Q: The target is a LexA DNA binding domain-containing protein from Eubacteriales: MQKHPPRNHEKRIQIMEYMLNFATEQGRQPSVREIGIAAGLQSTSTTAGYLKRMVNEGLLAKSEKAKRSYFVTGYAAEMLRGKAS

The starting nanobody, numbered sequentially along its chain, is: QVQLVESGGGLVQAGGSLRLSCAASGSTFSINNMGWYRQAPGKQRDFLAVILRGGTTYYADSVKGRFTISRDNAKNTAYLQMNSLKVEDTAVYYCAAHVVTGTERSYWGQGTQVTVSS

Predicted structure:
């Protein structure tokens, strides 16, 4: 039996959890392409658009030094840890 | 800089309700994400709720359905409506402003005590 597709809020949580786990395991931030593959998105352009919206929402931040590099904000990481406690 | 003052805490019986307020000053309130947290003695600070500058809300599972976060940009104030309070909700409640334009910064109030008696 397939699960229902995530709603916008649930997909955002899935992306942030992926990014945090990736950074812990790999010692770097995932690329836009890596995020898109993990989230099941069709292209890097679609993925970048999604990530830009999450930056505007304050869930992610964009690196000033590296193009197309994103990371989970400190308070969003704390929010996720509170949900998982 | 953002300065935050919490109010509305106090003593309430289990099953009761309280509304916490967080008055913000010092910057444009409408661009901040606003959060509520709590800390009981000897425990780590727990996330409770956040309302993003666009109005989207997120809740900890432990309070979903009982607590409601809201904001009034005209009054530069965030609120936490707490219903169906339980003894385990006893804690110091903190408001936070999460500024995400430019370098990420968070500002915290001094906290307000909520005590739920049986």
């Amino acid at each position: 039996m397939q699960k229902h597709p995530p709603r916008n809020h649930e997909k955002r949580i899935q992306i942030m959890e992926y990014m945090l786990n990736f950074a812990t395991e790999q010692g770097r931030q995932p690329s836009v392409r890596e995020i898109g593959i993990a989230a099941g998105l069709q292209s890097t352009s679609t993925t970048a658009g999604y990530l830009k919206r999450m930056v505007n929402e304050g869930l992610l931040a964009k690196s000033e030094k590296a193009k197309r590099s994103y990371f989970v904000t400190g308070y969003a990481a704390e929010m996720l840890r509170g949900k998982a406690s | 800089q953002v300065q935050l003052v919490e109010s509305g805490g106090g003593l309430v019986q289990a099953g009761g309700s309280l509304r916490l307020s967080c008055a913000a000053s010092g910057s444009t309130f409408s661009i901040n994400n606003m959060g509520w947290y709590r800390q009981a003695p000897g425990k780590q600070r727990d996330f409770l709720a956040v309302i993003l500058r666009g109005g989207t809300t997120y809740y900890a599972d432990s309070v979903k359905g009982r607590f409601t976060i809201s904001r009034d940009n005209a009054k530069n104030t965030a609120y936490l409506q707490m219903n169906s309070l339980k003894v385990e909700d006893t804690a110091v409640y903190y408001c936070a402003a999460h500024v995400v334009t430019g370098t990420e910064r968070s500002y915290w109030g001094q906290g307000t005590q909520v005590t739920v008696s049986s």

A: All structures and binding effects described here are predictions, and nothing has been measured.

Q: What does N33R/Y58V do in the first trial?

A: It ranks far worse than the start, which remains the running best. In CDR1, Asn33 hydrogen-bonds to the target's Glu57 backbone and Tyr75. In CDR2, Tyr58 lies against the target's His9, Ile13, Leu59 and Met79. The variant has no reliable placement, and either the long arginine or the missing ring could be responsible.

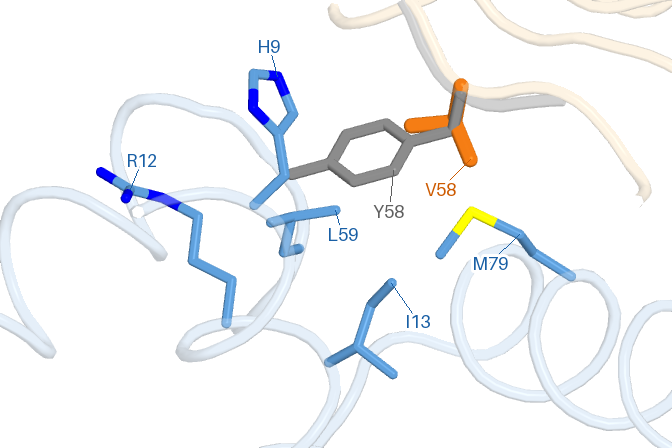
Y58V, overlaid on the earlier pose, with the old side chain gray, the new one orange and target His9, Ile13, Leu59 and Met79 blue. Only one of the repeated predictions is pictured each time, with dashes for its possible hydrogen bonds; the discussion ignores those that don't recur across predictions.

Q: What about V100T, in CDR3?

A: This swap is predicted to improve binding and joins the running best. Threonine rests against the target's Gly58 and Tyr75, just as valine does. It keeps the branched shape and adds a hydroxyl, but the contacts do not explain the gain.

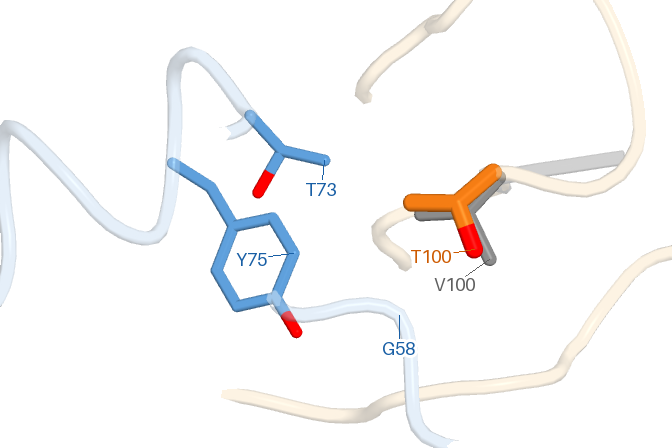
V100T with target Gly58, Thr73 and Tyr75.

Q: And E104R, further along that loop?

A: It scores far below the running best and is dropped. Glu104 touches the target's Thr73 and hydrogen-bonds to the backbone of Gly74 and Tyr75, while the arginine variant finds no dependable pose. Backbone NH groups can donate hydrogen bonds to glutamate, and arginine probably cannot stand in as an acceptor.

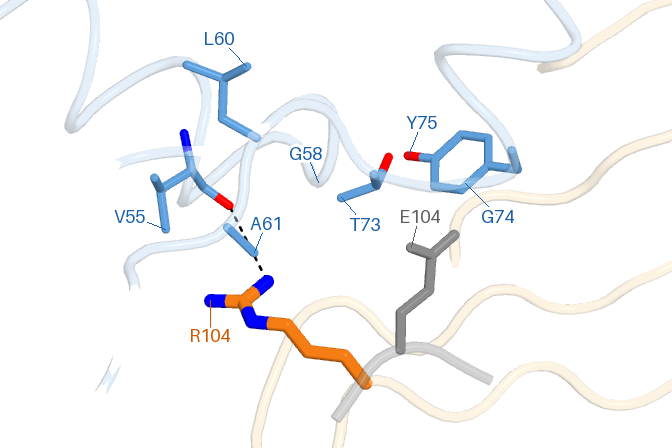
E104R with target Thr73, Gly74 and Tyr75.

Q: How does V50R fare in CDR2?

A: It is predicted to impair binding severely, so Val50 stays. Valine sits against the target's Tyr75, and with arginine the complex is no longer modelled with confidence. A long, charged side chain may be hard to accommodate beside that ring.

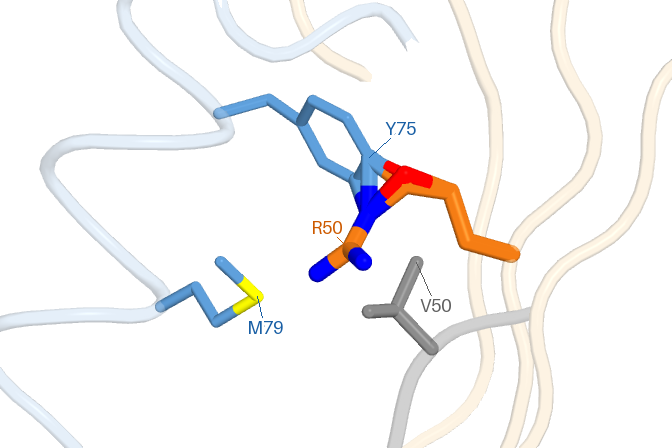
V50R with target Tyr75 and Met79.

Q: What happens with T100L?

A: It ranks much worse and is set aside. Thr100's contact with the target's Gly58 and Tyr75 gives way to an uncertain binding mode. Since both valine and threonine fit, the likely problem is leucine's longer reach and different branching.

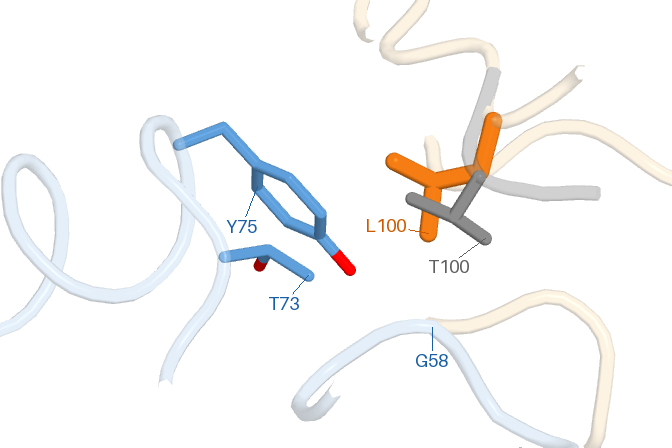
T100L with target Gly58, Thr73 and Tyr75.

Q: What does Y58N do?

A: It is predicted to diminish binding sharply and is not kept. Tyr58 covers the target's His9, Ile13, Leu59 and Met79, whereas the asparagine variant has no trustworthy pose. This lone swap suggests that a small polar group cannot replace a ring on that largely hydrophobic patch.

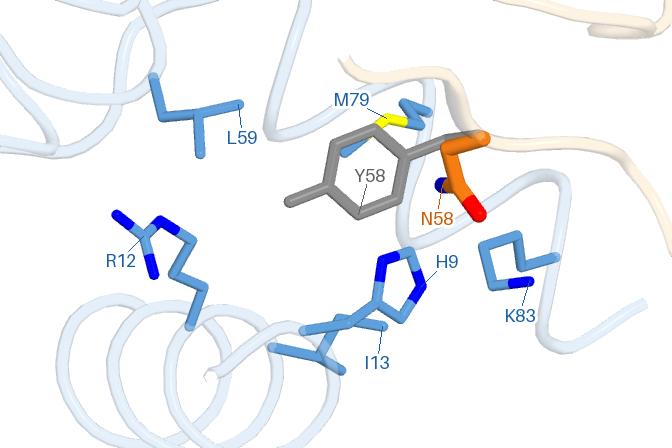
Y58N, overlaid on the earlier pose, with target His9, Ile13, Leu59 and Met79.

Q: And V50Q?

A: It scores far below the running best, which keeps valine. The contact with the target's Tyr75 again gives way to an unreliable placement. Glutamine is neutral, so charge alone seems not to explain the arginine result. The position probably prefers something compact and nonpolar.

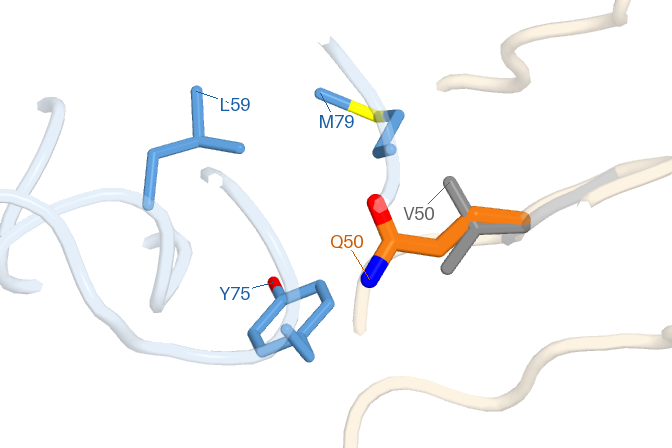
V50Q, overlaid on the earlier pose, with target Leu59, Tyr75 and Met79.

Q: How does N33A/E104Y compare?

A: It ranks far worse and is discarded. Alanine lacks the amide with which Asn33 can bond to the target's Glu57 and Tyr75, and tyrosine replaces the carboxylate beside the target's Gly74 and Tyr75 backbone. No convincing complex emerges, and the two effects cannot be separated.

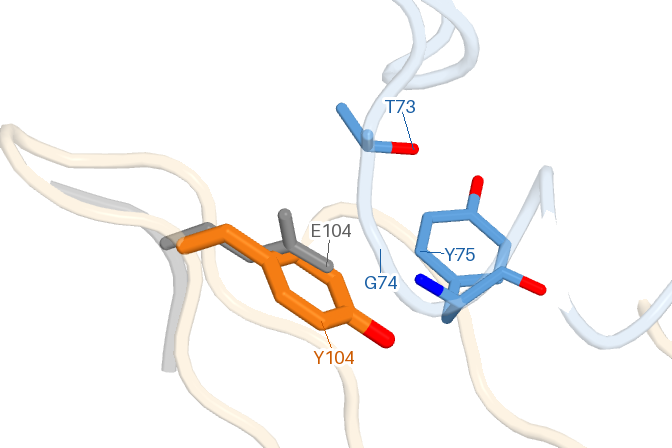
E104Y, overlaid on the earlier pose, with target Thr73, Gly74 and Tyr75.

Q: What about T56L/Y58F, both in CDR2?

A: The pair is predicted to boost binding, and both swaps enter the running best. Thr56 has no steady target contact in the preceding design, while Leu56 lies against the target's His9 and Arg12. Phe58 keeps tyrosine's contacts with His9, Ile13, Leu59 and Met79, so the hydroxyl looks dispensable. Extra nonpolar contact may help, though neither swap can take sole credit.

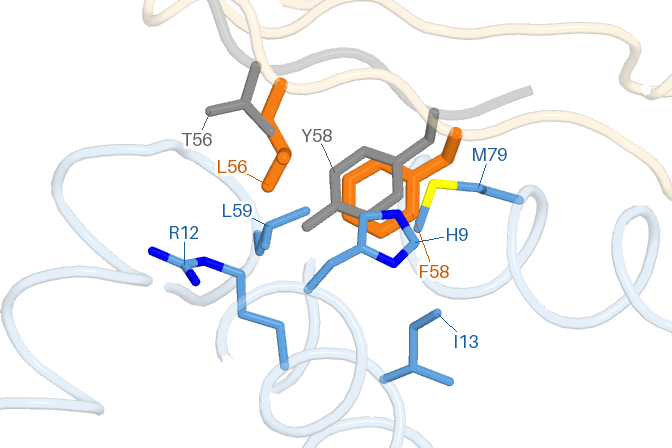
T56L/Y58F with target His9, Arg12, Ile13, Leu59 and Met79.

Q: What does H98F do in CDR3?

A: It is predicted to impair binding greatly, so His98 stays. Histidine leans on the target's Tyr75, but the phenylalanine variant cannot be placed with confidence. Being aromatic is apparently not enough, and histidine's smaller size or polar nitrogens may matter.

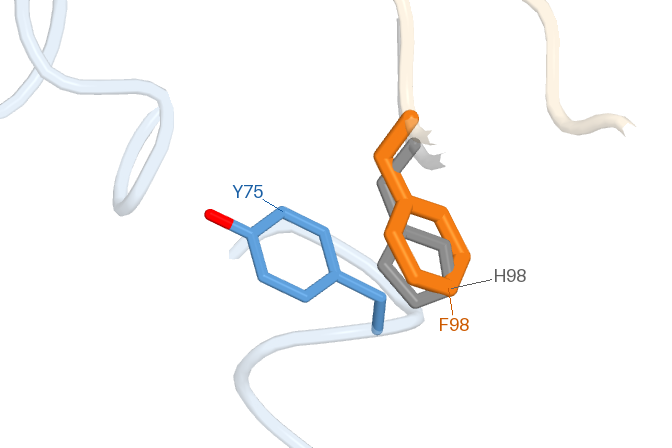
H98F, overlaid on the earlier pose, with target Tyr75.

Q: And T57S/T100P?

A: It scores far below the running best and is dropped. Ser57 in CDR2 keeps threonine's backbone hydrogen bond to the target's His9. Pro100, however, only grazes the target's Gly58 and leaves Tyr75. The binder's Arg53 also loses contact with target Glu57, and Glu104 loses its bond to the Tyr75 backbone. Proline may distort CDR3, though serine could contribute to the loss.

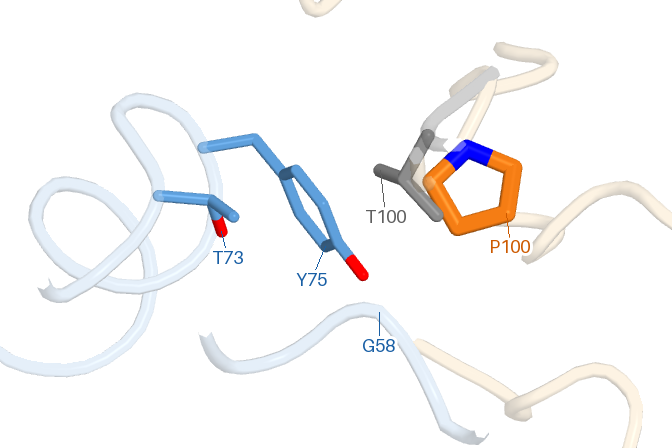
T100P with target Gly58, Thr73 and Tyr75.

Q: How does N33A/E104Y fare on the present running best?

A: It ranks worse and is not kept, though the drop is smaller than before. Ala33 gives up asparagine's hydrogen bonds and scarcely reaches the target's Glu57 and Tyr75. Tyr104 retains the Thr73 contact and the backbone bonds to Gly74 and Tyr75, and also meets the target's Ala61 and Phe71.

Elsewhere, the binder's Asn32 and Thr100 gain bonds to the backbone of target Asn56 and Val55, respectively, and its Thr103 bonds to target Glu64. But the binder's Arg53 loses Asn56 and Glu57, and its Phe58 loses Leu59. The new contacts apparently do not make up for the old ones.

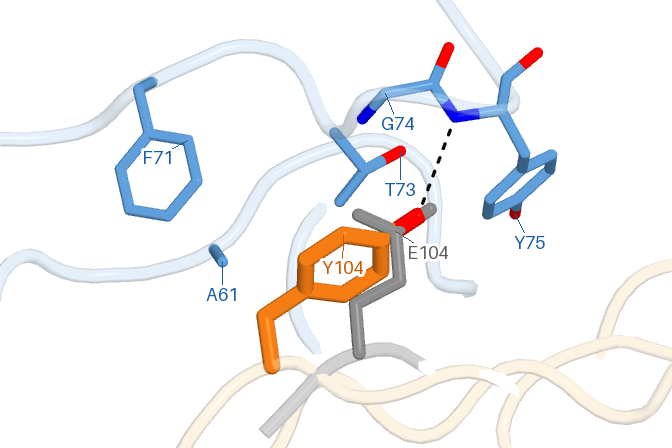
E104Y with target Ala61, Phe71, Thr73, Gly74 and Tyr75.

Q: What happens with F58Y/E104D?

A: It is predicted to diminish binding markedly and is set aside. Tyr58 keeps the target's His9, Ile13 and Met79 but loses Leu59. Asp104 still meets Thr73 and the Gly74 backbone, but loses the bond to Tyr75. Tyrosine serves at position 58 in earlier designs, so aspartate's shorter reach is a plausible cause, although it is not isolated.

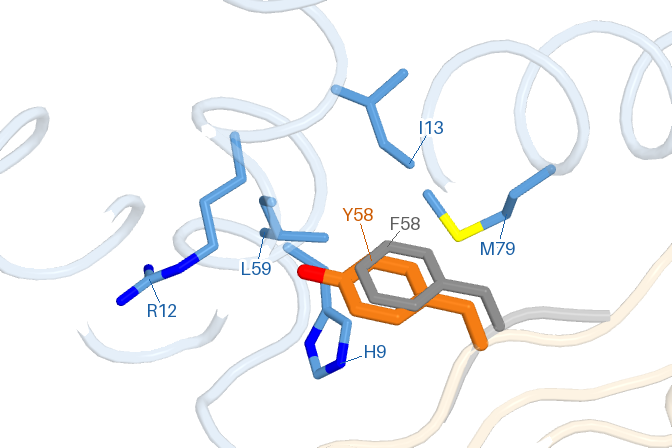
F58Y with target His9, Ile13, Leu59 and Met79.

Q: What about R53K/H98W?

A: It ranks far worse, leaving the running best unchanged. Arg53 in CDR2 bonds to the target's Asn56 backbone and touches Glu57, while His98 meets Tyr75. The variant's pose is too uncertain to read. Lysine keeps the charge but lacks arginine's flat hydrogen-bonding group, and tryptophan is much bulkier than histidine, so either could be at fault.

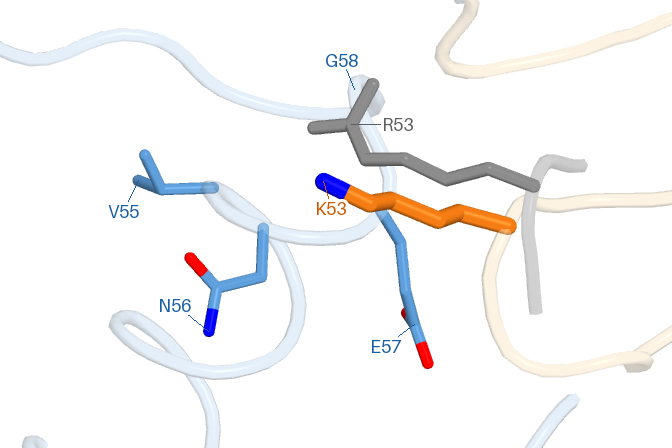
R53K with target Val55, Asn56, Glu57 and Gly58.

Q: And L52E, in CDR2?

A: It scores far below the running best, so leucine stays. Leu52 makes a hydrophobic contact with the target's Leu59, and the glutamate variant has no reliable placement. A carboxylate probably suits neither that leucine nor the target's nearby Glu57.

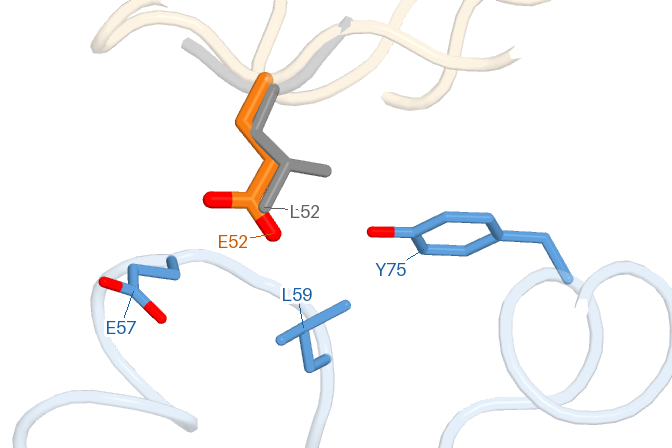
L52E, overlaid on the earlier pose, with target Glu57, Leu59 and Tyr75.

Q: What does L52W/L56Q do?

A: It is predicted to impair binding heavily and is discarded. The leucines touch the target's Leu59 from position 52, and His9 and Arg12 from position 56. Without them, no dependable pose appears. Tryptophan may be too large or glutamine too polar, and this trial cannot say which.

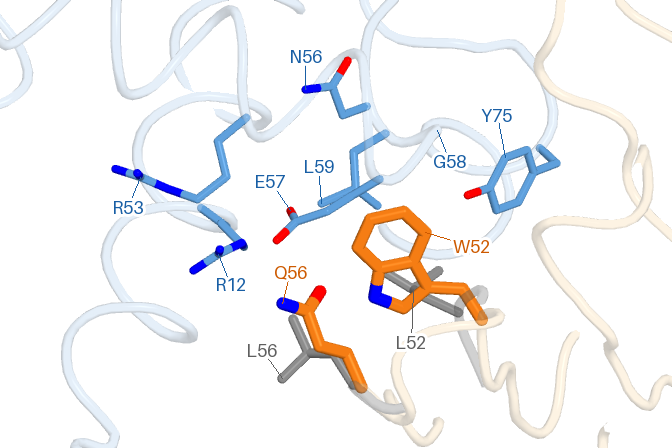
L52W/L56Q, overlaid on the earlier pose, with target Arg12, Glu57 and Leu59.

Q: How does L56Y fare?

A: It ranks much worse, and Leu56 is retained. Tyrosine still touches the target's His9 and even hydrogen-bonds to it, but loses Arg12. The binder's Arg53 also slips away from target Glu57. The rigid ring may shift CDR2, at a cost the new bond does not repay.

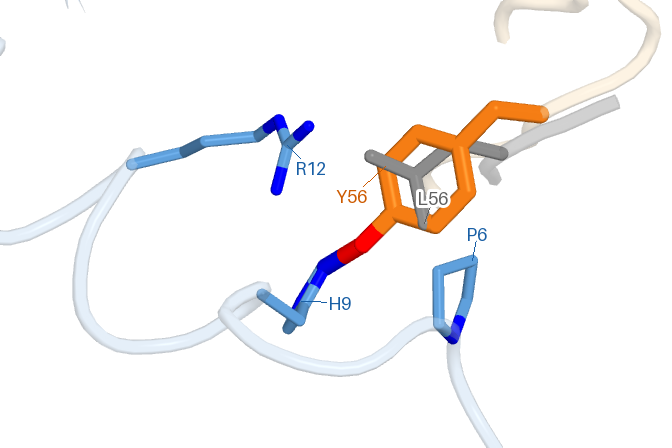
L56Y with target Pro6, His9 and Arg12.

Q: What about N33L/H98Q?

A: It scores far below the running best and is dropped. Both original residues engage the target's Tyr75, and Asn33 also bonds to the Glu57 backbone. The variant cannot be positioned with confidence. Leucine's side chain forms no hydrogen bonds and glutamine has no ring, so either loss may matter.

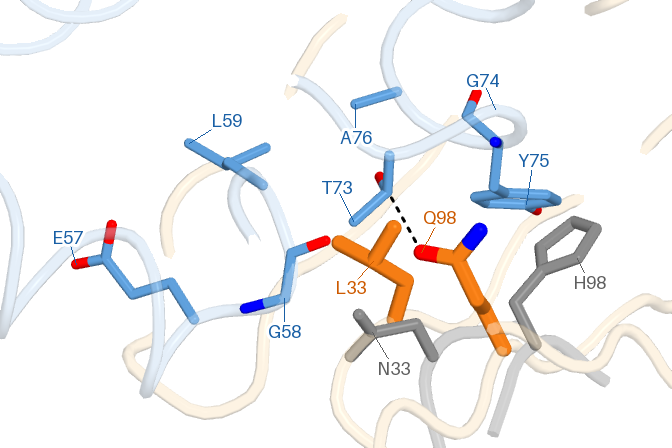
N33L/H98Q, overlaid on the earlier pose, with target Glu57, Gly58 and Tyr75.

Q: And I31N/N33S, both in CDR1?

A: The pair is predicted to improve binding and is carried into the running best. Neither isoleucine nor asparagine at position 31 touches the target steadily. Ser33 keeps the hydrogen bonds to the target's Glu57 backbone and Tyr75, and also nestles against Tyr75. The binder's Val50 regains contact with Tyr75, and its Thr100 reaches target Thr73. Serine's smaller size may allow a closer fit, but I31N could share the credit.

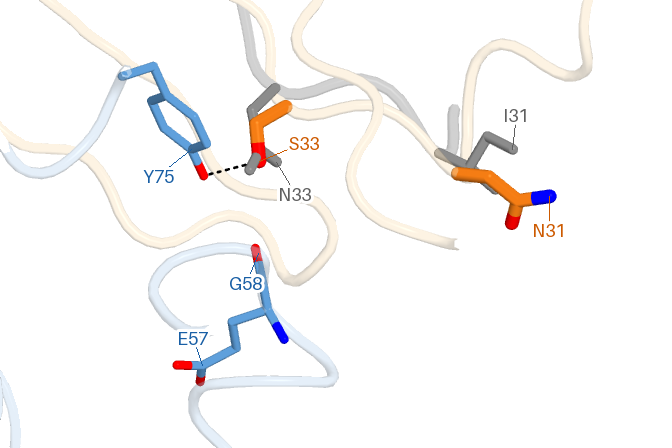
I31N/N33S with target Glu57, Gly58 and Tyr75.

Q: Which design is best overall?

A: The one carrying I31N/N33S/T56L/Y58F/V100T. It ranks far better than the start, although its predicted interface is only moderately confident.

Its sequence is: QVQLVESGGGLVQAGGSLRLSCAASGSTFSNNSMGWYRQAPGKQRDFLAVILRGGLTFYADSVKGRFTISRDNAKNTAYLQMNSLKVEDTAVYYCAAHVTTGTERSYWGQGTQVTVSS

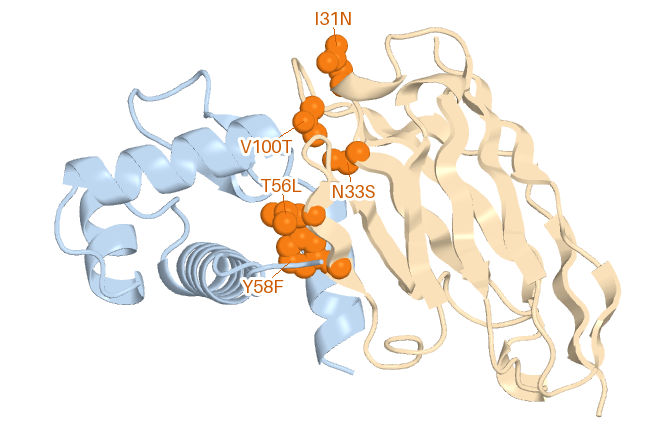
The final complex, with the target pale blue, the binder pale orange and side chains that differ from the start as orange spheres.

Q: What does this target want from a binder?

A: The predictions favor a close fit around the target's Tyr75. That means a small hydrogen-bonding residue such as serine at binder position 33, compact valine at 50, histidine at 98 and short, branched threonine at 100. Glutamate at 104 has the reach to bond to the target's Gly74 and Tyr75 backbone.

They also favor nonpolar cover from CDR2: an aromatic ring at 58 over the target's His9, Ile13, Leu59 and Met79, leucine at 52 against Leu59, and leucine at 56 against His9 and Arg12. The binder's Arg53 bonds to the target's Asn56 backbone, and the backbones of its Thr57 and Tyr59 bond to target His9 and Lys83. Framework Arg45 forms a salt bridge with target Glu78 and Phe47 touches Met79, though no trial varies either.

The predictions disfavor long polar side chains at 50, an acid at 52, tyrosine at 56, losing the ring at 58, phenylalanine at 98, leucine at 100 and arginine at 104. Proline at 100 and aspartate at 104 look unfavorable too, but appear only in pairs. An added hydrogen bond is a poor guide when it comes at the expense of existing contacts.